Side-chain changes in a nanobody against a bAvd-like protein

The target is a bAvd-like domain-containing protein from Chloroflexota.

Target sequence: MRASSEYIIFPKTHDLVLWLMQTTQHFPRSQRFVMAKRVQDAALDFHDTLIAARKAPAAERERALLRADVALETLRLHLRLCQELHLLTGPQYSHVSALVVEVGKLLGAWRQGKGRRPEVQDHQVTAT

Starting nanobody, numbered sequentially along the chain: EVQLVESGGGLVQAGGSLRLSCVASGINIEGLFMAWYRQPPGNERDWVATIAPLSTVYADSVKGRFTVSRDNAKNTLYLQMNSLEPEDTATYYCWDNRLNIWGQGTLVTVSS

Folding the sequences together gives this model.
Amino acid sequence: MRASSEYIIFPKTHDLVLWLMQTTQHFPRSQRFVMAKRVQDAALDFHDTLIAARKAPAAERERALLRADVALETLRLHLRLCQELHLLTGPQYSHVSALVVEVGKLLGAWRQGKGRRPEVQDHQVTAT
Amino acid sequence: EVQLVESGGGLVQAGGSLRLSCVASGINIEGLFMAWYRQPPGNERDWVATIAPLSTVYADSVKGRFTVSRDNAKNTLYLQMNSLEPEDTATYYCWDNRLNIWGQGTLVTVSS
Repeated sequence: MRASSEYIIFPKTHDLVLWLMQTTQHFPRSQRFVMAKRVQDAALDFHDTLIAARKAPAAERERALLRADVALETLRLHLRLCQELHLLTGPQYSHVSALVVEVGKLLGAWRQGKGRRPEVQDHQVTAT
Repeated sequence: EVQLVESGGGLVQAGGSLRLSCVASGINIEGLFMAWYRQPPGNERDWVATIAPLSTVYADSVKGRFTVSRDNAKNTLYLQMNSLEPEDTATYYCWDNRLNIWGQGTLVTVSS
């Protein structure tokens, strides 16, 4: 399955979700079951919306992609709260913000009909 | 004990290239989230690039000029810096996200 490299957005979203699952485990105990859970759920919900968009019939795809865009914005706002509450360090927030921006650009291209096969813009992710 | 040790910094003229290395010990870097940051003189640390399990991400200011990579056999993270500009002058730091561990930094000076 070539799937336009899984729309490129899927590997990057995988990395984003994994990073958040790992990083939020280090939140202070008082926030682990509140803000950490909110972020984890938002990240997983966003991933779910992308899967739904991939599986959606053509007639429903734009609406599914809009739901993904809303979910991504929700995640972004939760991450901003984490930064303001000092749950993420400056370096961590800079890192995750860059991932969110990259995923958002790919989602925008997909919404405009460019997601069939975006041109390769970066070097390949280094594998071993 | 986990350590990250950067090397490869130096003086280079604008338009030149450098390759920075970050040798890790005490952890296996394969599949981890690692990053390069830089701190220009008198300024805060800025994010430069991240290598993740399946992807890489770059700051807009370095996209197209810098490449992050890793060599798992040598347990080493690299930053290839091409088309260097005086604004790239900074101390460059290797960072491990999981442990929130920094190297000591390596100074890069880009002269006009």

All structures and outcomes here are a model's predictions of the interface, and none is a laboratory measurement.

The first design changes valine 57 to phenylalanine in CDR2, where the valine rests against the target's Ala98 and Leu99. Given this change, the model expects better binding than in the starting design. The ring leaves Ala98, keeps Leu99 and reaches Lys12, Asp15 and Glu102, while the binder's Trp95 gains contact with the target's His95. The larger side chain probably bridges helical surfaces that valine cannot span. This design becomes the reference, the best so far and the basis for further changes.

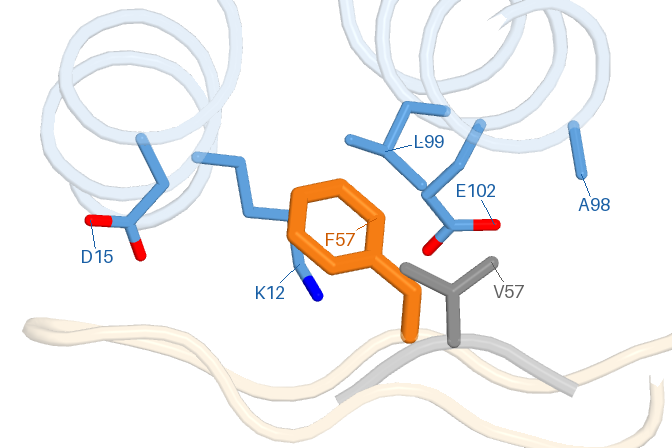
Valine 57 (gray) to phenylalanine (orange), with the target's Lys12, Asp15, Ala98, Leu99 and Glu102 in blue. In every panel, a dashed line is a polar contact in that particular model; the text counts only contacts that most of the models share.

Threonine 50, also in CDR2, lies against the target's His95 and hydrogen-bonds to it. Once threonine 50 is changed to valine, the predicted interaction weakens greatly, and the reference stands. Val50 makes no stable contact, and the binder's Phe57 and Trp95 lose the target's Asp15 and Pro91, respectively. Since valine nearly matches threonine in shape, the missing hydroxyl is the likely cause.

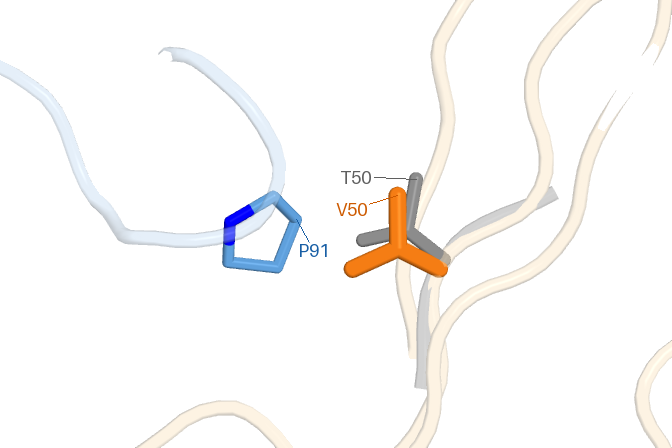
Threonine 50 to valine, with the old binder overlaid on the new pose and the target's Pro91 drawn.

The next design changes asparagine 97 to valine in CDR3, where the asparagine both touches and hydrogen-bonds to the target's Trp19. The predicted effect is unfavorable, and the change is dropped. Valine still meets Trp19 but has no polar group to bond with it, which may explain the decline. The binder's Trp95 also loses the target's His95.

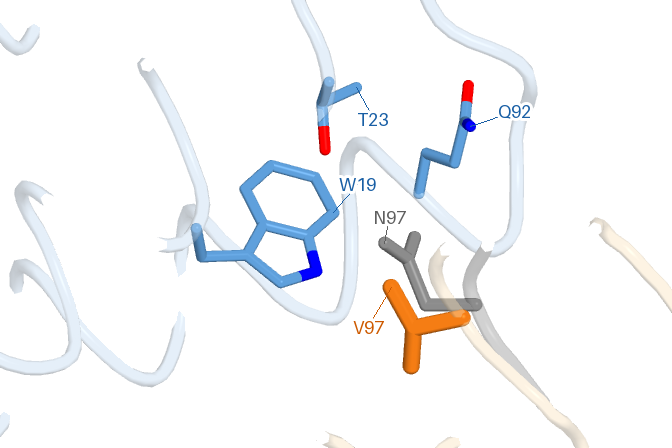
Asparagine 97 to valine, with the target's Trp19, Thr23 and Gln92.

The binder's own leucine 99, in CDR3, has no consistent contact with the target. Changing leucine 99 to serine can be called roughly neutral for predicted binding, so leucine stays. Serine likewise makes no contact. The binder's Trp95 loses the target's Pro91 and His95 at no evident cost, suggesting that those contacts contribute little.

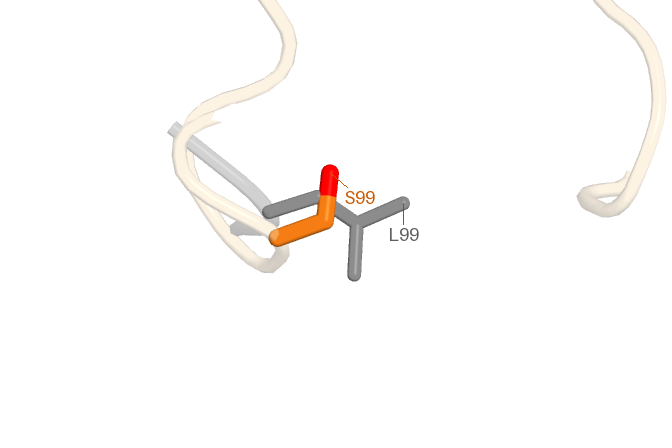
Leucine 99 to serine in the binder, with no target residue near enough to draw.

Phenylalanine 57 to tyrosine adds a hydroxyl to the ring that touches the target's Lys12, Asp15, Leu99 and Glu102. In this variant, modelled binding is much weaker than in the reference, which is retained. Tyr57 hydrogen-bonds to Asp15, while the binder's Ser55 loses its side-chain bond to Asp15 and bonds to Lys12 instead. The binder's Leu54 also stops packing against Asp15. The new hydroxyl seems to compete with Ser55, disturbing an arrangement worth more than the bond it adds.

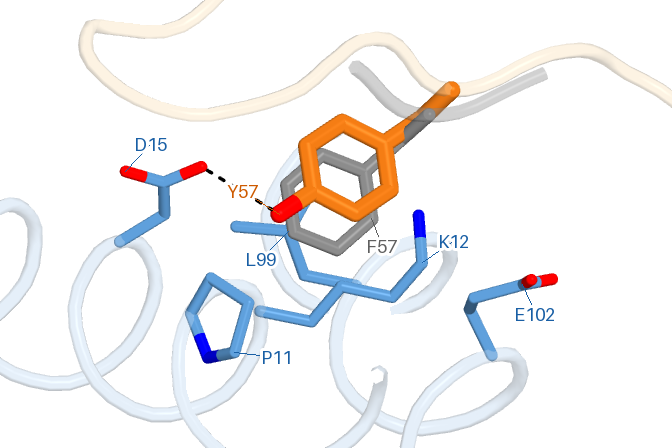
Phenylalanine 57 to tyrosine, with the target's Pro11, Lys12, Asp15, Leu99 and Glu102.

Phenylalanine 57 to leucine puts a branched aliphatic group in place of that same ring. Given leucine, the model expects diminished binding, and phenylalanine remains. Leu57 touches the target's Ala98, Leu99 and Glu102 but misses Lys12 and Asp15, and the binder's Ser55 slips from Lys12. Hydrophobicity alone is apparently insufficient without the ring's reach.

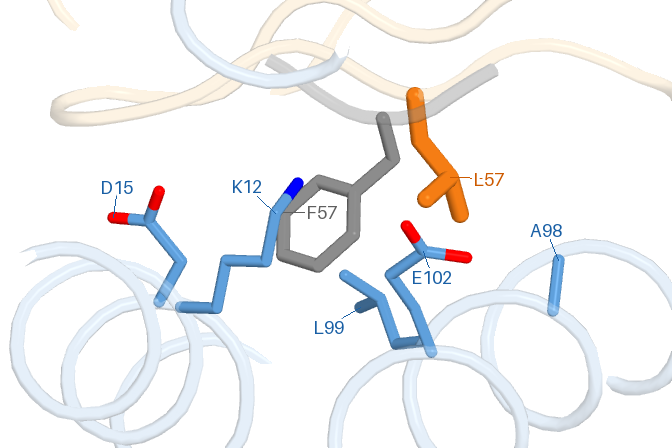
Phenylalanine 57 to leucine, with the target's Lys12, Asp15, Ala98, Leu99 and Glu102.

In CDR1, phenylalanine 33 sits against the target's Asp15, Leu18 and Trp19. Once phenylalanine 33 is changed to tryptophan, the computed interaction weakens sharply, and the change is discarded. Trp33 keeps Asp15 and Trp19 but loses Leu18, and the binder's Trp95 parts from the target's Pro91, Gln92 and His95. The indole is probably too bulky here and shifts the surrounding interface.

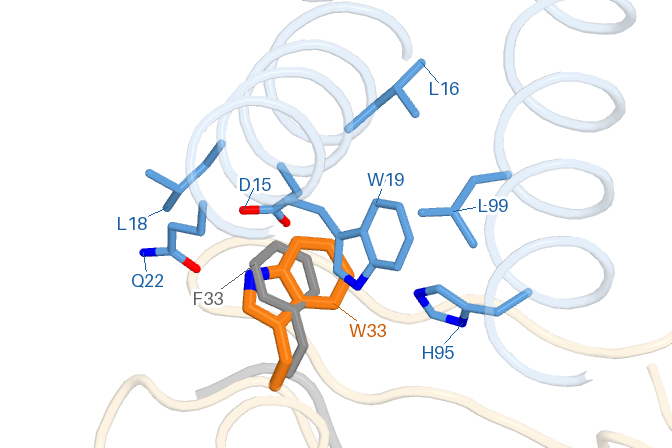
Phenylalanine 33 to tryptophan, with target residues including Asp15, Leu18, Trp19 and His95.

Asparagine 97 to threonine offers a hydroxyl in place of the amide that bonds to the target's Trp19. The predicted effect is favorable, and this design becomes the reference. Thr97 keeps both the hydrogen bond and the packing with Trp19 and adds the target's His95, while the binder's Arg98 now meets Gln22. Comparison with the similarly shaped valine suggests that a compact, branched residue helps here provided it can still form the bond.

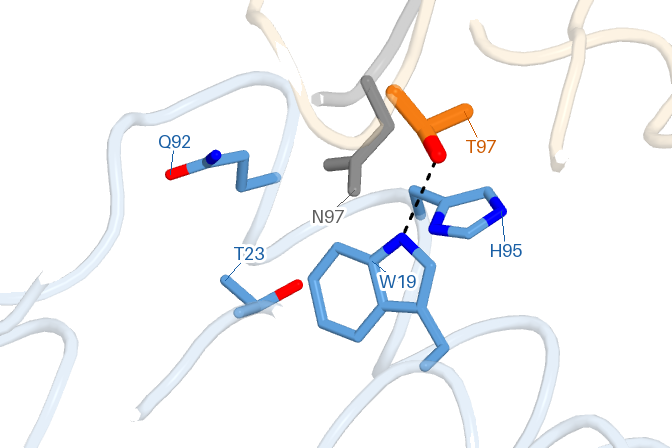
Asparagine 97 to threonine, with the target's Trp19, Thr23, Gln92 and His95.

Serine 55 in CDR2 touches the target's Lys12 and bonds to Asp15 through both backbone and hydroxyl. Changing serine 55 to lysine counts as a large loss in predicted binding, so serine stays. Lys55 lies along Pro11 and Lys12 and keeps only the backbone bond to Asp15, forming no salt bridge. The binder's Trp47 also loses the target's His95. A long cationic chain evidently cannot substitute for a short, well-placed hydroxyl.

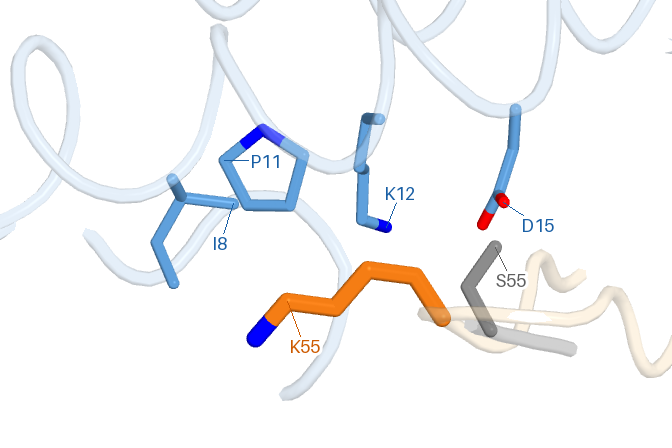
Serine 55 to lysine, with the target's Ile8, Pro11, Lys12 and Asp15.

Threonine 50 to isoleucine enlarges the residue that bonds to the target's His95. In this variant, predicted binding is weaker than in the reference, which stands. Ile50 touches His95 but cannot bond to it. The binder's Trp47 loses His95, its Phe57 loses Asp15, and its Lys63 approaches the target's like-charged Lys105. Isoleucine may recover some packing that valine lacks, but neither replaces the hydroxyl.

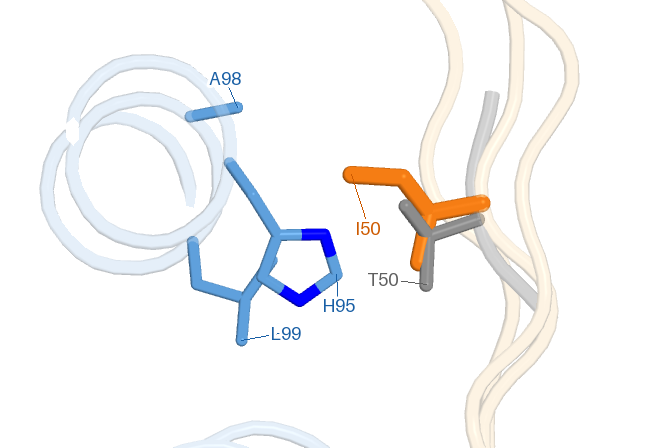
Threonine 50 to isoleucine, with the target's His95, Ala98 and Leu99.

Tyrosine 58 to phenylalanine removes the hydroxyl from a CDR2 residue with no stable target contact. Given this change, the model expects essentially unaltered binding, and tyrosine is kept. Phe58 only grazes the target's Glu102, so the position appears peripheral.

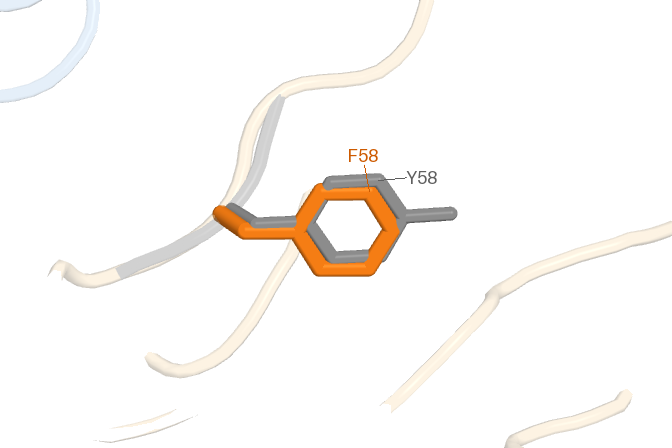
Tyrosine 58 to phenylalanine, with no target residue near enough to draw.

Phenylalanine 57 to methionine exchanges the ring spanning the target's Lys12, Asp15, Leu99 and Glu102 for a flexible chain. Once methionine is introduced, the predicted interaction weakens greatly, and the reference is unchanged. Met57 retains only Leu99, and the salt bridge between the binder's Asp60 and the target's Lys105 disappears. A slender, mobile chain probably fills this space less well than a rigid ring.

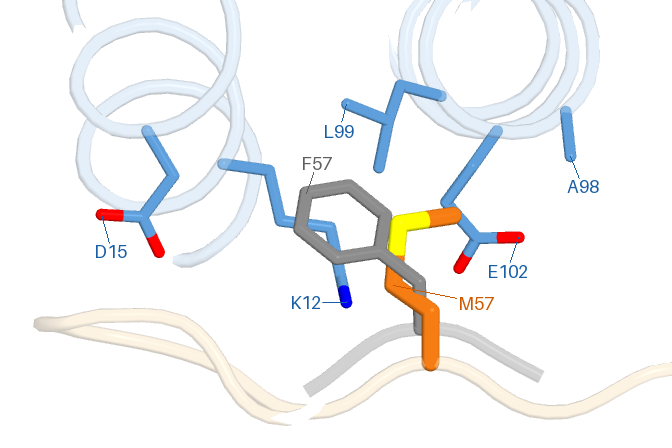
Phenylalanine 57 to methionine, with the target's Lys12, Asp15, Ala98, Leu99 and Glu102.

The next design changes tryptophan 95 to threonine in CDR3, where the indole covers the target's Pro91, Gln92 and His95. The model predicts little or no effect, and tryptophan is retained. Thr95 has no lasting contact, and the binder's Lys63 moves near the target's Lys105. The contacts do not explain this tolerance, but it cautions against blaming other declines on Trp95 coming away from the target.

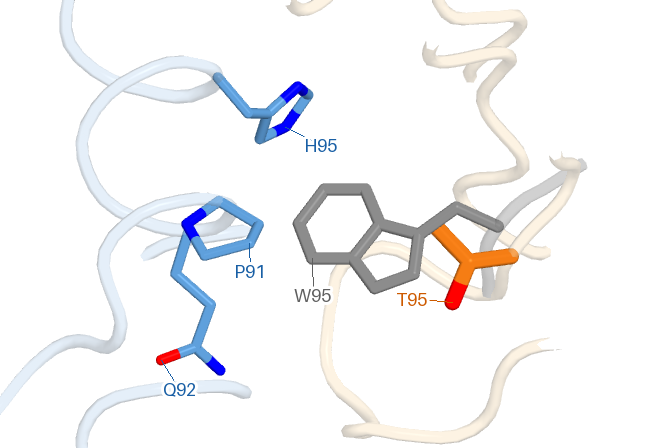
Tryptophan 95 to threonine in the binder, with the target's Pro91, Gln92 and His95.

Alanine 52 in CDR2 sets its methyl group against the target's Asp15. Changing alanine 52 to valine ranks as a severe loss in predicted binding and is not adopted. The model finds no reliable arrangement of the complex, so new contacts cannot be assigned. Plausibly, the loop fits too closely around Asp15 to admit a branched side chain.

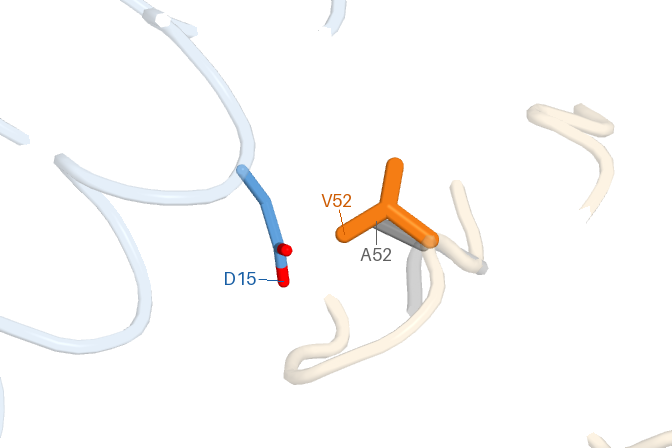
Alanine 52 to valine, with the target's Asp15.

Serine 55 to tyrosine places a large ring where the serine touches the target's Lys12 and bonds to Asp15. In this variant, modelled binding is far weaker than in the reference, and serine again stays. Tyr55 spreads over Ile8, Pro11 and Lys12 but, like lysine, keeps only the backbone bond to Asp15. The added surface seemingly cannot compensate for the lost side-chain bond.

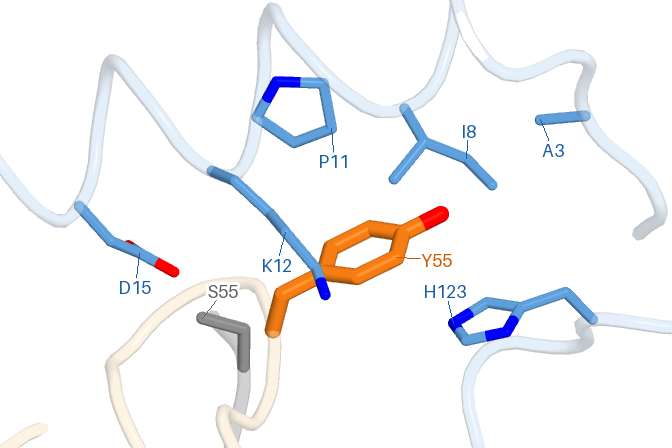
Serine 55 to tyrosine, with target residues including Ile8, Pro11, Lys12 and Asp15.

Phenylalanine 57 to valine restores the starting residue, now alongside Thr97, in place of the ring touching the target's Lys12, Asp15, Leu99 and Glu102. Given this change, the model expects diminished binding, so phenylalanine remains. Val57 reaches only Leu99 and Glu102, while the binder's Trp47 loses the target's His95 and Thr97 no longer packs against Trp19. The ring's reach thus appears to matter in both backgrounds.

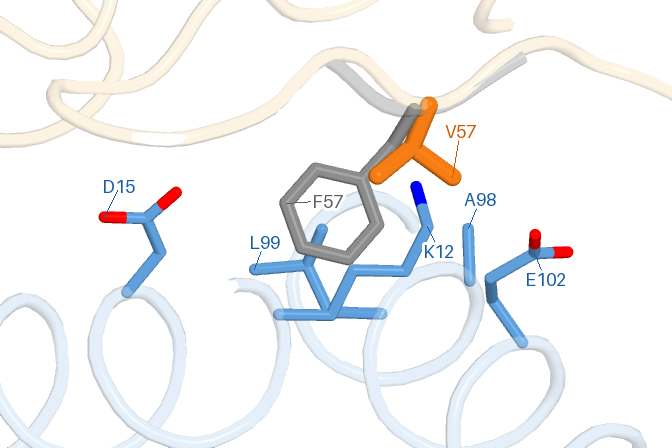
Phenylalanine 57 to valine, with the target's Lys12, Asp15, Ala98, Leu99 and Glu102.

Arginine 98 in CDR3 rests against the target's Gln22. Once arginine 98 is changed to isoleucine, the predicted interaction strengthens, and this design becomes the reference. Ile98 lies against the target's Trp19 and Thr23, and its backbone hydrogen-bonds to Gln92. A compact hydrophobic group probably suits this patch better than a long charged one, and may settle the loop where the backbone bond can form.

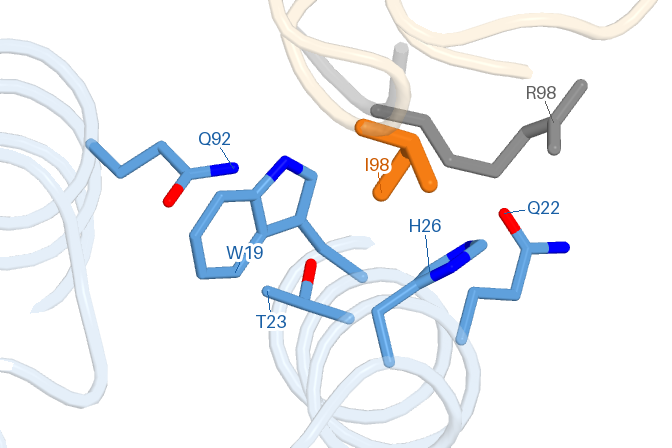
Arginine 98 to isoleucine, with the target's Trp19, Gln22, Thr23, His26 and Gln92.

The best design overall therefore combines valine 57 to phenylalanine, asparagine 97 to threonine and arginine 98 to isoleucine. Its interface is modelled with confidence, and its predicted binding is far better than that of the starting nanobody.

Final sequence: EVQLVESGGGLVQAGGSLRLSCVASGINIEGLFMAWYRQPPGNERDWVATIAPLSTFYADSVKGRFTVSRDNAKNTLYLQMNSLEPEDTATYYCWDTILNIWGQGTLVTVSS

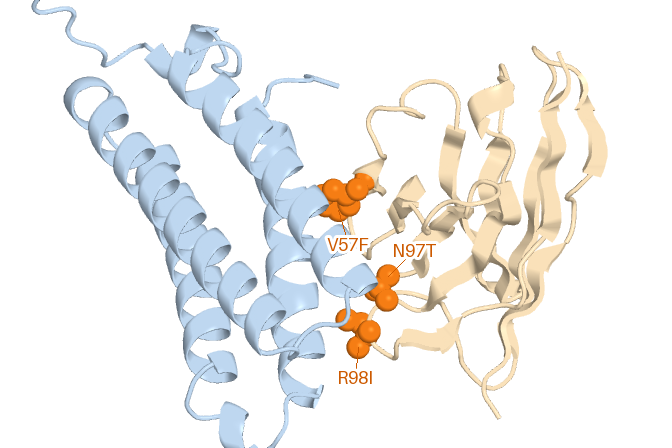
The final complex, with the target in pale blue, the binder in pale orange and the changed side chains as orange spheres.

Around the target's Asp15, the predictions favor a close fit, with alanine at binder position 52, serine at 55 to supply a hydrogen bond, and phenylalanine at 33 and at 57, where the ring bridges to the target's Leu99 and Glu102. They favor threonine at binder positions 50 and 97, bonding to the target's His95 and Trp19, respectively, and a hydrophobic isoleucine at 98 against Trp19 and Thr23. Framework salt bridges from Asp60 to the target's Lys105 and from Lys63 to its Glu102 persist, although neither binder residue is varied. Binder positions 58, 95 and 99 tolerate the changes tried. The predictions disfavor added bulk at 33, 52 and 55, purely nonpolar side chains at 50 and 97, and either an extra hydroxyl or the loss of the ring at 57.